A minibinder for a Fusobacterium reductase-activating protein

The starting design is a 64-residue minibinder that lays its first strand alongside a target strand and its first helix against a neighbouring target helix. The target is the anaerobic ribonucleoside-triphosphate reductase-activating protein of Fusobacterium, or possibly one domain of it. All structures and binding effects here, however believable, are computed rather than measured.

Target sequence: MAYLNLASIRMCTESEGPGRRLAIWVQGCKKRCPGCCNPDMQEIRKNIIVDTSDLIELIQESMSINEIEGLSFIGGEPILQAEGLSEIAIWAHSVGLTVLLFSGYLYDELQILNNKSVNNLLANTDLLVDGIFIQEEYDTERDWIGSKNQKIHFLSDAYKLGIEYEKQEHQMEVLISEEDILINGWPY

Starting binder sequence: MKEIVVDIPPKPNKKKMKRSVKIISKFAKKILKQEKKDKKGNGLKIEFNAPKEFVEEFIKEFKK

Folding the sequences together gives this model.
Amino acid sequence: MAYLNLASIRMCTESEGPGRRLAIWVQGCKKRCPGCCNPDMQEIRKNIIVDTSDLIELIQESMSINEIEGLSFIGGEPILQAEGLSEIAIWAHSVGLTVLLFSGYLYDELQILNNKSVNNLLANTDLLVDGIFIQEEYDTERDWIGSKNQKIHFLSDAYKLGIEYEKQEHQMEVLISEEDILINGWPY
Amino acid sequence: MKEIVVDIPPKPNKKKMKRSVKIISKFAKKILKQEKKDKKGNGLKIEFNAPKEFVEEFIKEFKK
Repeated sequence: MAYLNLASIRMCTESEGPGRRLAIWVQGCKKRCPGCCNPDMQEIRKNIIVDTSDLIELIQESMSINEIEGLSFIGGEPILQAEGLSEIAIWAHSVGLTVLLFSGYLYDELQILNNKSVNNLLANTDLLVDGIFIQEEYDTERDWIGSKNQKIHFLSDAYKLGIEYEKQEHQMEVLISEEDILINGWPY
Repeated sequence: MKEIVVDIPPKPNKKKMKRSVKIISKFAKKILKQEKKDKKGNGLKIEFNAPKEFVEEFIKEFKK
């Protein structure tokens, strides 16, 4: 049983890959990217500390109530926590969930590392988006991919080539309405 | 600040909703317990994109 250090968790989103996905943003990154999409997640510090079994229980609940199709590993740099994420990815595949991984490292760099946990994570990843975000190369053609320099790698049969060009309706209401209440603050 | 976004569909099955309330509340309580052990005291922000009924039941469950 491993632990993960997370910056944020989103139980269901259509903005971080194909379909409905549970998104996990890890805390910590060793790279220093100008215009980083998640600058507050770069600092290597403790944030949300969870064990993998508790996170799996949350994912199972989102499978049931939100009918998610997969997981997205984002954040600072997910590779820094490959041990815990590989455990989640292995489990995800056993229950039919797909795995999307975002990494500032290039696929070739990840393979050269020859790290057991990284290899296990990649072996259980269906889509890899590699490369650092470059603001002046912002991508307006590919959904959920930040900049044109980033490449998508189809590591399994789960998705067909071209899925990144299929626009999804990302109507996320972050406003308070009579049926949807946004409550910010501590549950005292 | 720790942040979790809880997403629940507009008209969830009531049995599933009650189960989700308990599971998500337990998850949140474990995170806060760990934060108190670390003596950080930063708290936990939970953002709801969920029906009013869900949020009301969550608050009741969380205060237990």

The binder's Glu3 and Val5 pair through their backbones with the target's strand around Ile9, and its Asp7 forms a salt bridge with the target's Arg10. On the binder's first helix, Arg19 pairs with the target's Glu61, while Phe27 lies against the target's Ile9, Val50, Asp54, Leu55 and Leu58. Every mutation below is in the binder and is made on the best design so far.

What happens on changing isoleucine 8 to arginine and leucine 44 to valine? The mutant ranks far worse. Ile8, on the first strand, rested against the target's Ile65, while Leu44, on the second, had no lasting target contact. A charged arginine may suit that nonpolar spot poorly, but the mutant cannot be placed reliably, so its contacts are unknown and neither mutation can be singled out.

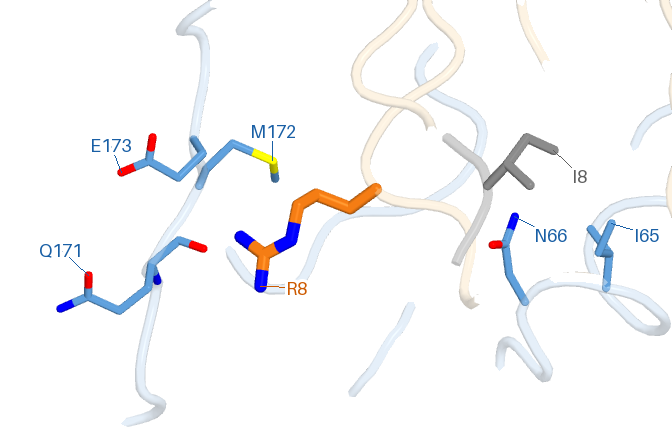
Isoleucine 8 to arginine, overlaid on the earlier pose near the target's Ile65 and Asn66, with the old side chain gray, the new one orange and target residues blue. Only one of the repeated predictions is pictured each time, with dashes for its possible hydrogen bonds; the description keeps to bonds found in a majority of the models.

How do lysine 2 to arginine and valine 5 to isoleucine fare? They are predicted to strengthen binding, and both are carried forward. These first-strand positions keep their partners: Arg2 meets the target's Asn47 and Ile48, and Ile5 pairs with the backbone of Ile9 and Met11 while touching Arg10. The pose shifts, bringing the binder's Phe58 against the target's Ile183. Slightly larger side chains of the same character may fit more snugly, though the contacts give no clear cause.

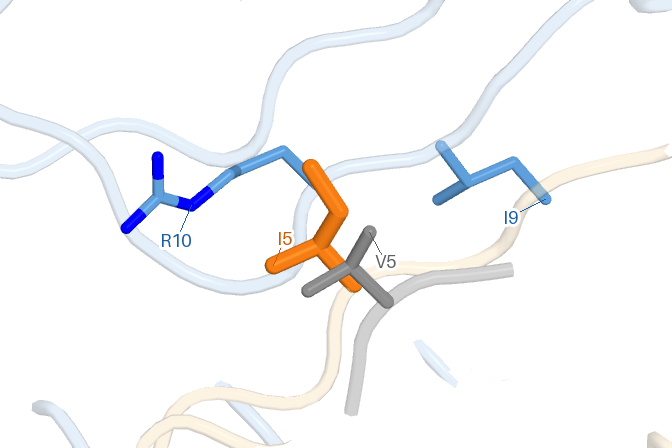
Valine 5 to isoleucine, beside the target's Ile9 and Arg10.

What about proline 9 to valine with isoleucine 46 to leucine? Predicted binding is greatly reduced. Loop residue 9 leaves the target's Ile65 for Asn66, and second-strand residue 46 extends its backbone pairing from the target's Asn184 to Leu182 and Ile183. However, the binder's Gln34 and Phe58 lose their contacts with the target's Ile49 and Ile183. Proline's rigidity may have held the loop in a useful shape.

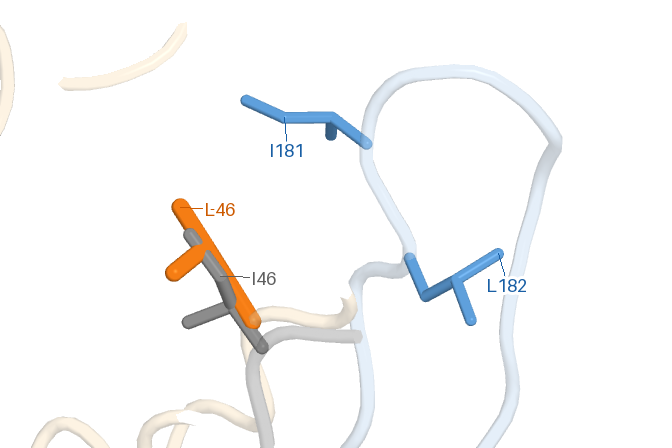
Isoleucine 46 to leucine, near the target's Ile181 and Leu182.

What follows from isoleucine 4 to leucine and isoleucine 23 to valine? The modelled interaction gets stronger, and this mutant becomes the best design so far. On the first strand, Ile4 only grazed the target's Ile9 in the preceding design, whereas Leu4 settles against it. On the first helix, Val23 keeps the target's Glu61 but releases Glu57. Better nonpolar packing and less hydrocarbon beside an acid could each help, even though the binder's Phe58 leaves the target's Ile183.

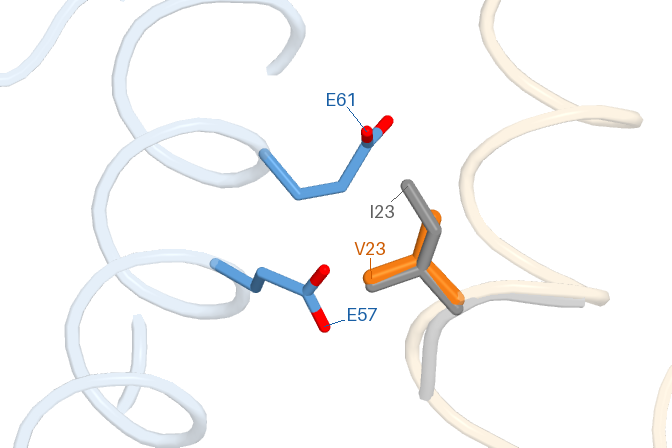
Isoleucine 23 to valine, facing the target's Glu57 and Glu61.

Do serine 20 to alanine and phenylalanine 48 to valine alter the picture? Predicted binding is essentially unchanged, and the mutant is not kept. Helix residue 20 gives up its hydrogen bonding to the target's Glu61, and strand residue 48 loses the target's Ile183. Either those contacts are dispensable, or the shifted pose compensates with a new salt bridge from the binder's Lys30 to the target's Asp51.

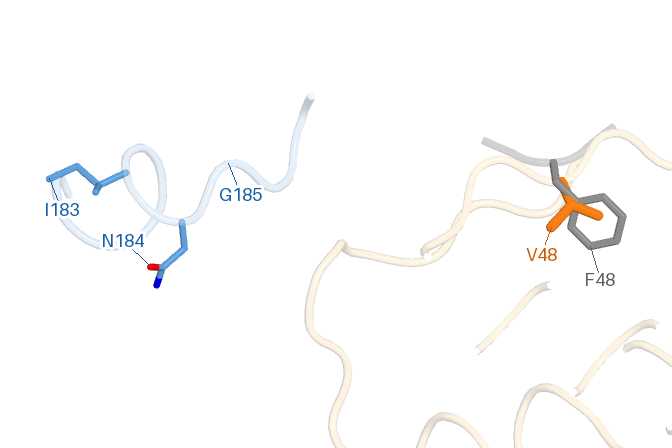
Phenylalanine 48 to valine, near the target's Ile183, Asn184 and Gly185.

How does the helix take arginine 19 to threonine and serine 20 to asparagine? This mutant comes out far behind in the prediction. Short, neutral Thr19 loses arginine's salt bridge to the target's Glu61 and hydrogen bond to Ser64. Asn20 still bonds to Glu61 and now touches Ile65, but the binder's Lys16 lets go of the target's Ser64 backbone. Losing the charge pair is a plausible cost, and both new residues are also poorer helix formers.

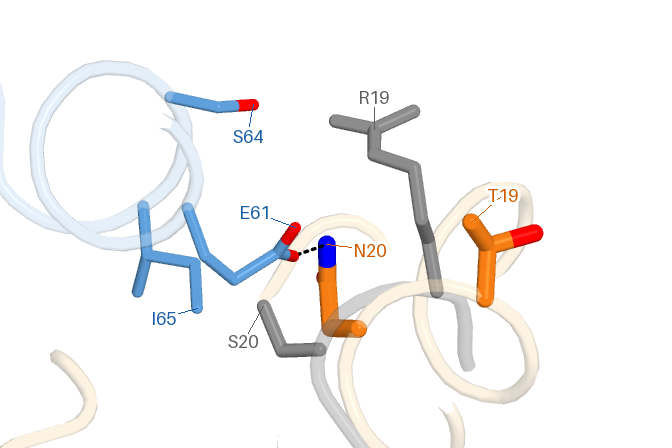
Arginine 19 to threonine and serine 20 to asparagine, by the target's Glu61, Ser64 and Ile65.

And if serine 20 to asparagine is paired with glutamate 3 to aspartate? The modelled interaction gets much weaker. Asp3 retains the backbone pairing with the target's Ile9 and adds a backbone hydrogen bond to Ser8. Asn20 again touches the target's Ile65, and the binder's Lys16 again loses Ser64. The repetition suggests that asparagine crowds a spot where serine or alanine fits, although aspartate, a poor strand former, may contribute.

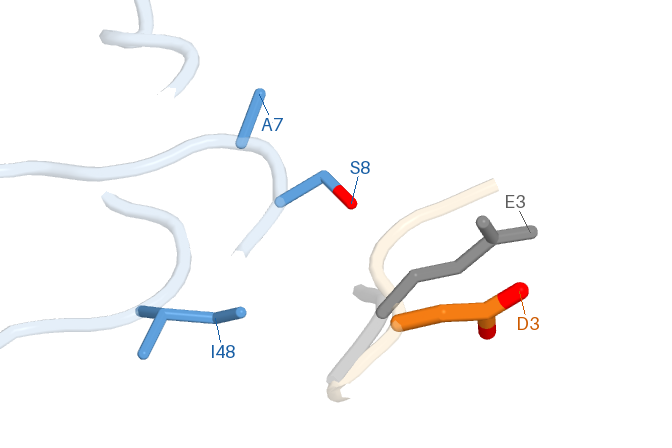
Glutamate 3 to aspartate, next to the target's Ala7, Ser8 and Ile48.

What is the effect of aspartate 7 to tyrosine with phenylalanine 48 to tryptophan? The pair is predicted to weaken binding sharply. Tyr7 gains a hydrogen bond to the target's Gln171 but forfeits aspartate's salt bridge with Arg10 and its bonds to the Met11 and Cys12 backbone. Trp48 leaves the target's Ile183 and only brushes Leu175 and Ile176, and the pose moves. A neutral ring probably cannot replace a compact carboxylate here.

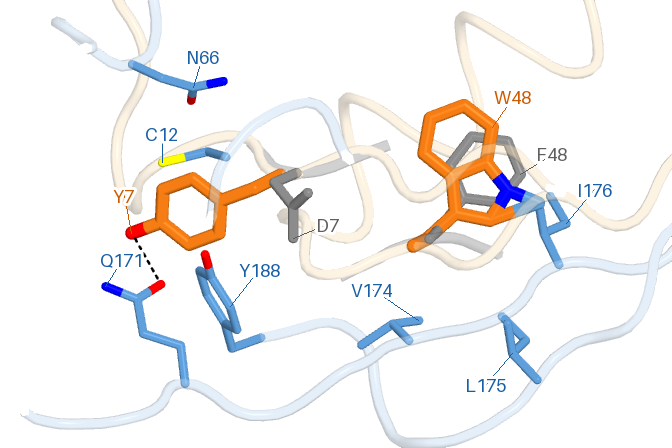
Aspartate 7 to tyrosine and phenylalanine 48 to tryptophan, among the target's Cys12, Asn66, Gln171, Leu175 and Ile176.

Where do glutamate 3 to isoleucine and glutamate 47 to glutamine leave the design? It ranks worse. Ile3 keeps the backbone pairing with the target's Ile9 and adds a backbone bond to Ser8. Gln47 sits more firmly against the target's Leu182, and the binder's second strand gains backbone bonds to the target's Asp180 and Leu182. These added contacts do not explain the decline.

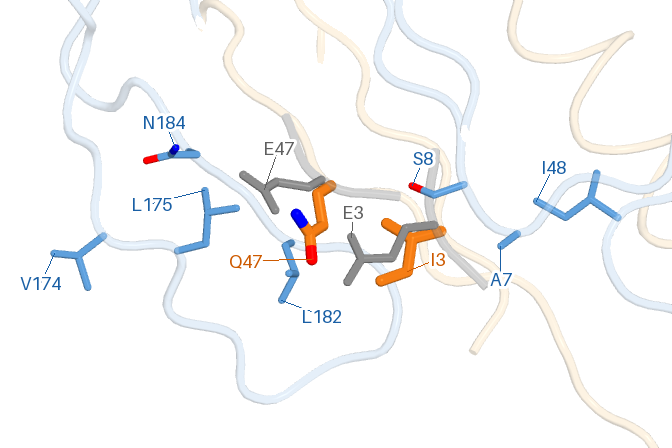
Glutamate 3 to isoleucine and glutamate 47 to glutamine, near the target's Ser8, Ile48 and Leu182.

What comes of alanine 50 to leucine and valine 55 to phenylalanine? Predicted binding drops steeply. Loop residue 50 has no persistent target contact in either form, and second-helix residue 55 loses its faint touch on the target's Ile183. Farther off, the binder's Ile31 loses the target's Val50, and its Asp38 loses a salt bridge with the target's Lys46. The extra bulk may disturb the binder's own fold.

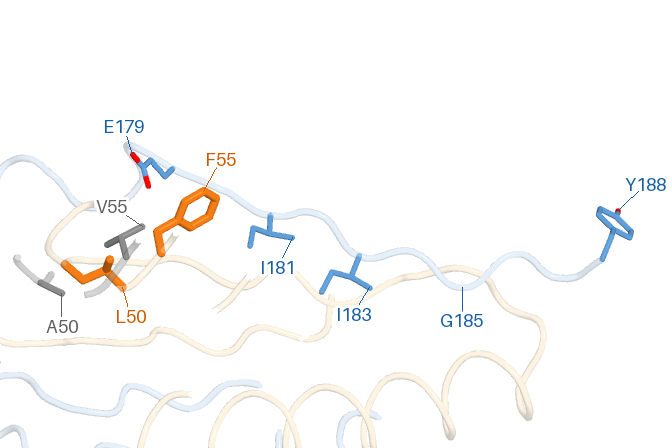
Alanine 50 to leucine and valine 55 to phenylalanine, with the target's Glu179, Ile181 and Ile183.

How does returning isoleucine 5 to valine work alongside valine 23 to phenylalanine? The mutant ranks far worse. Val5 makes the same contacts as Ile5. Phe23 spreads beyond the target's Glu61 onto Glu57 and Leu58, while the binder's Phe27 loses the target's Leu55. A large ring between two acids may dislodge that neighbour, though the reversal at position 5 could share the cost.

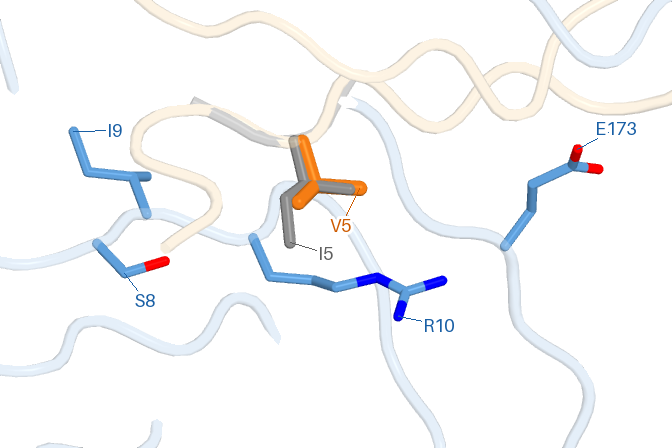
Isoleucine 5 to valine, alongside the target's Ser8, Ile9 and Arg10.

What do isoleucine 24 to glutamate and phenylalanine 62 to tyrosine do? They put the mutant far behind in the prediction. Ile24, on the first helix, lay against the target's Met11, while Phe62, on the second, had no regular target partner. The mutant has no trustworthy placement, so new contacts cannot be read. Burying a charge beside methionine, near an already acidic target helix, is a possible cause.

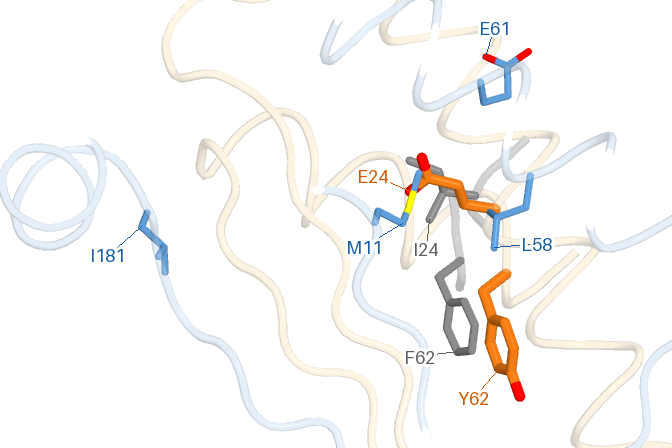
Isoleucine 24 to glutamate and phenylalanine 62 to tyrosine, with the target's Met11, Leu58, Glu61 and Ile181.

How does aspartate 7 to isoleucine fare with asparagine 49 to threonine? The modelled interaction becomes far weaker. Ile7 still touches the target's Cys12 and keeps its backbone bond to Asn66, but loses the Arg10 salt bridge and the bonds to the Met11 and Cys12 backbone. Second-strand residue 49 only skims the target before and after. Tyrosine lost the same polar links, which points to the carboxylate without isolating it.

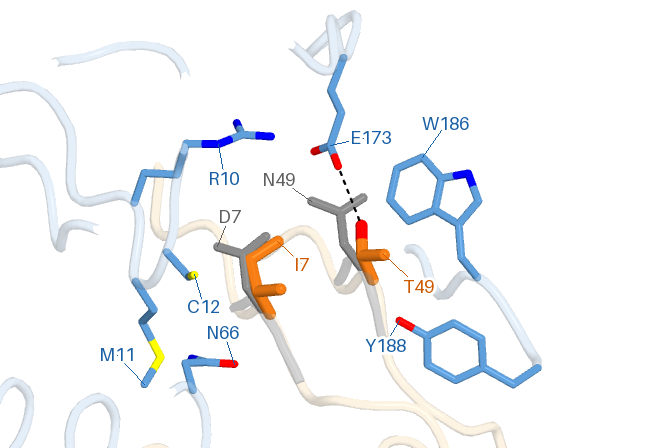
Aspartate 7 to isoleucine and asparagine 49 to threonine, around the target's Arg10, Met11, Cys12 and Glu173.

What if proline 9 to valine comes with lysine 40 to asparagine? Predicted binding is much reduced. Val9 trades the target's Ile65 for Cys12 and Asn66, the shorter loop residue Asn40 loses lysine's contact with the target's Lys46, and the pose shifts. Both Val9 mutants fall heavily, supporting a shaping role for proline, although each carries another mutation.

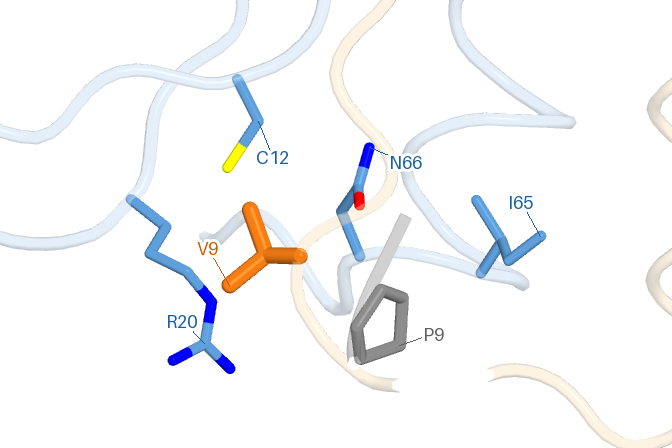
Proline 9 to valine, near the target's Cys12, Ile65 and Asn66.

What results from phenylalanine 27 to tryptophan and phenylalanine 62 to isoleucine? The mutant ranks worse. Trp27 keeps most of phenylalanine's partners and hydrogen bonds to the target's Asp54 backbone, but loses Leu55. Residue 62 stays clear of the target. The binder's Gln34 and Asp38 also part from the target's Ile49 and Lys46, so the wider ring may nudge the helix out of place.

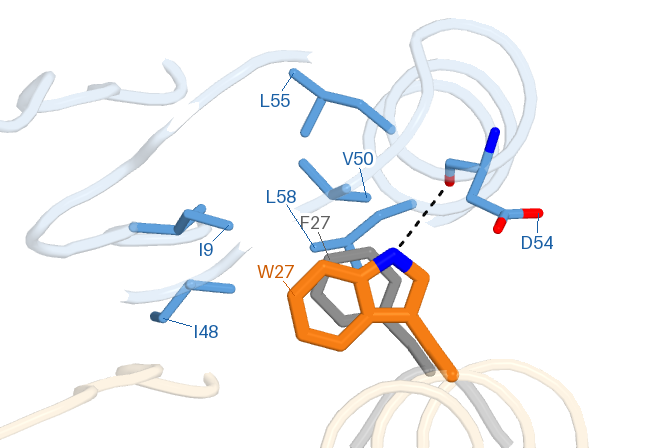
Phenylalanine 27 to tryptophan, among the target's Ile9, Val50, Asp54, Leu55 and Leu58.

The best design overall carries lysine 2 to arginine, isoleucine 4 to leucine, valine 5 to isoleucine and isoleucine 23 to valine. It ranks far better than the start, and its interface is predicted with confidence.

Final binder sequence: MRELIVDIPPKPNKKKMKRSVKVISKFAKKILKQEKKDKKGNGLKIEFNAPKEFVEEFIKEFKK

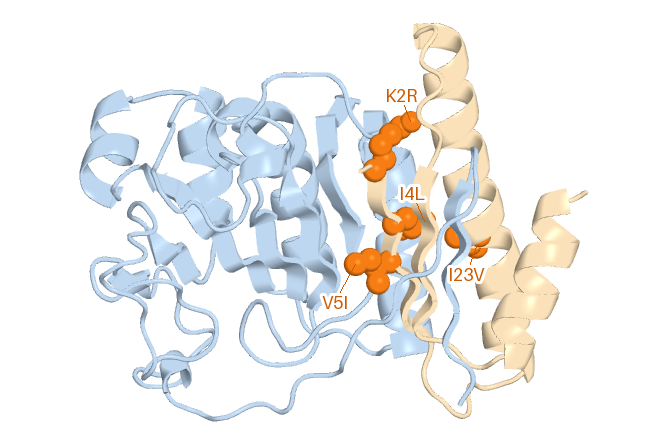
The whole final complex, with the target pale blue, the binder pale orange and side chains that differ from the start as orange spheres.

For this target, the predictions favor a binder strand paired with the target's Ile9 and Met11, carrying arginine at position 2, leucine at 4 and isoleucine at 5. They favor aspartate at binder position 7 for the target's Arg10 and the adjoining backbone, then nonpolar Ile8 and rigid Pro9 against the target's Ile65. Along the binder's helix, they favor arginine at 19 for the target's Glu61, small residues at 20 and 23, isoleucine at 24 against the target's Met11, and phenylalanine at 27 in the patch around the target's Leu55 and Leu58.

The predictions disfavor charges at binder positions 8 and 24, neutral replacements at 7 and 19, and added bulk at 20, 23, 27, 50 and 55. Extra backbone bonds to the target's strand around Leu182 bring no predicted gain in the mutants that have them. Because mutations came in pairs, each single-position preference remains an inference.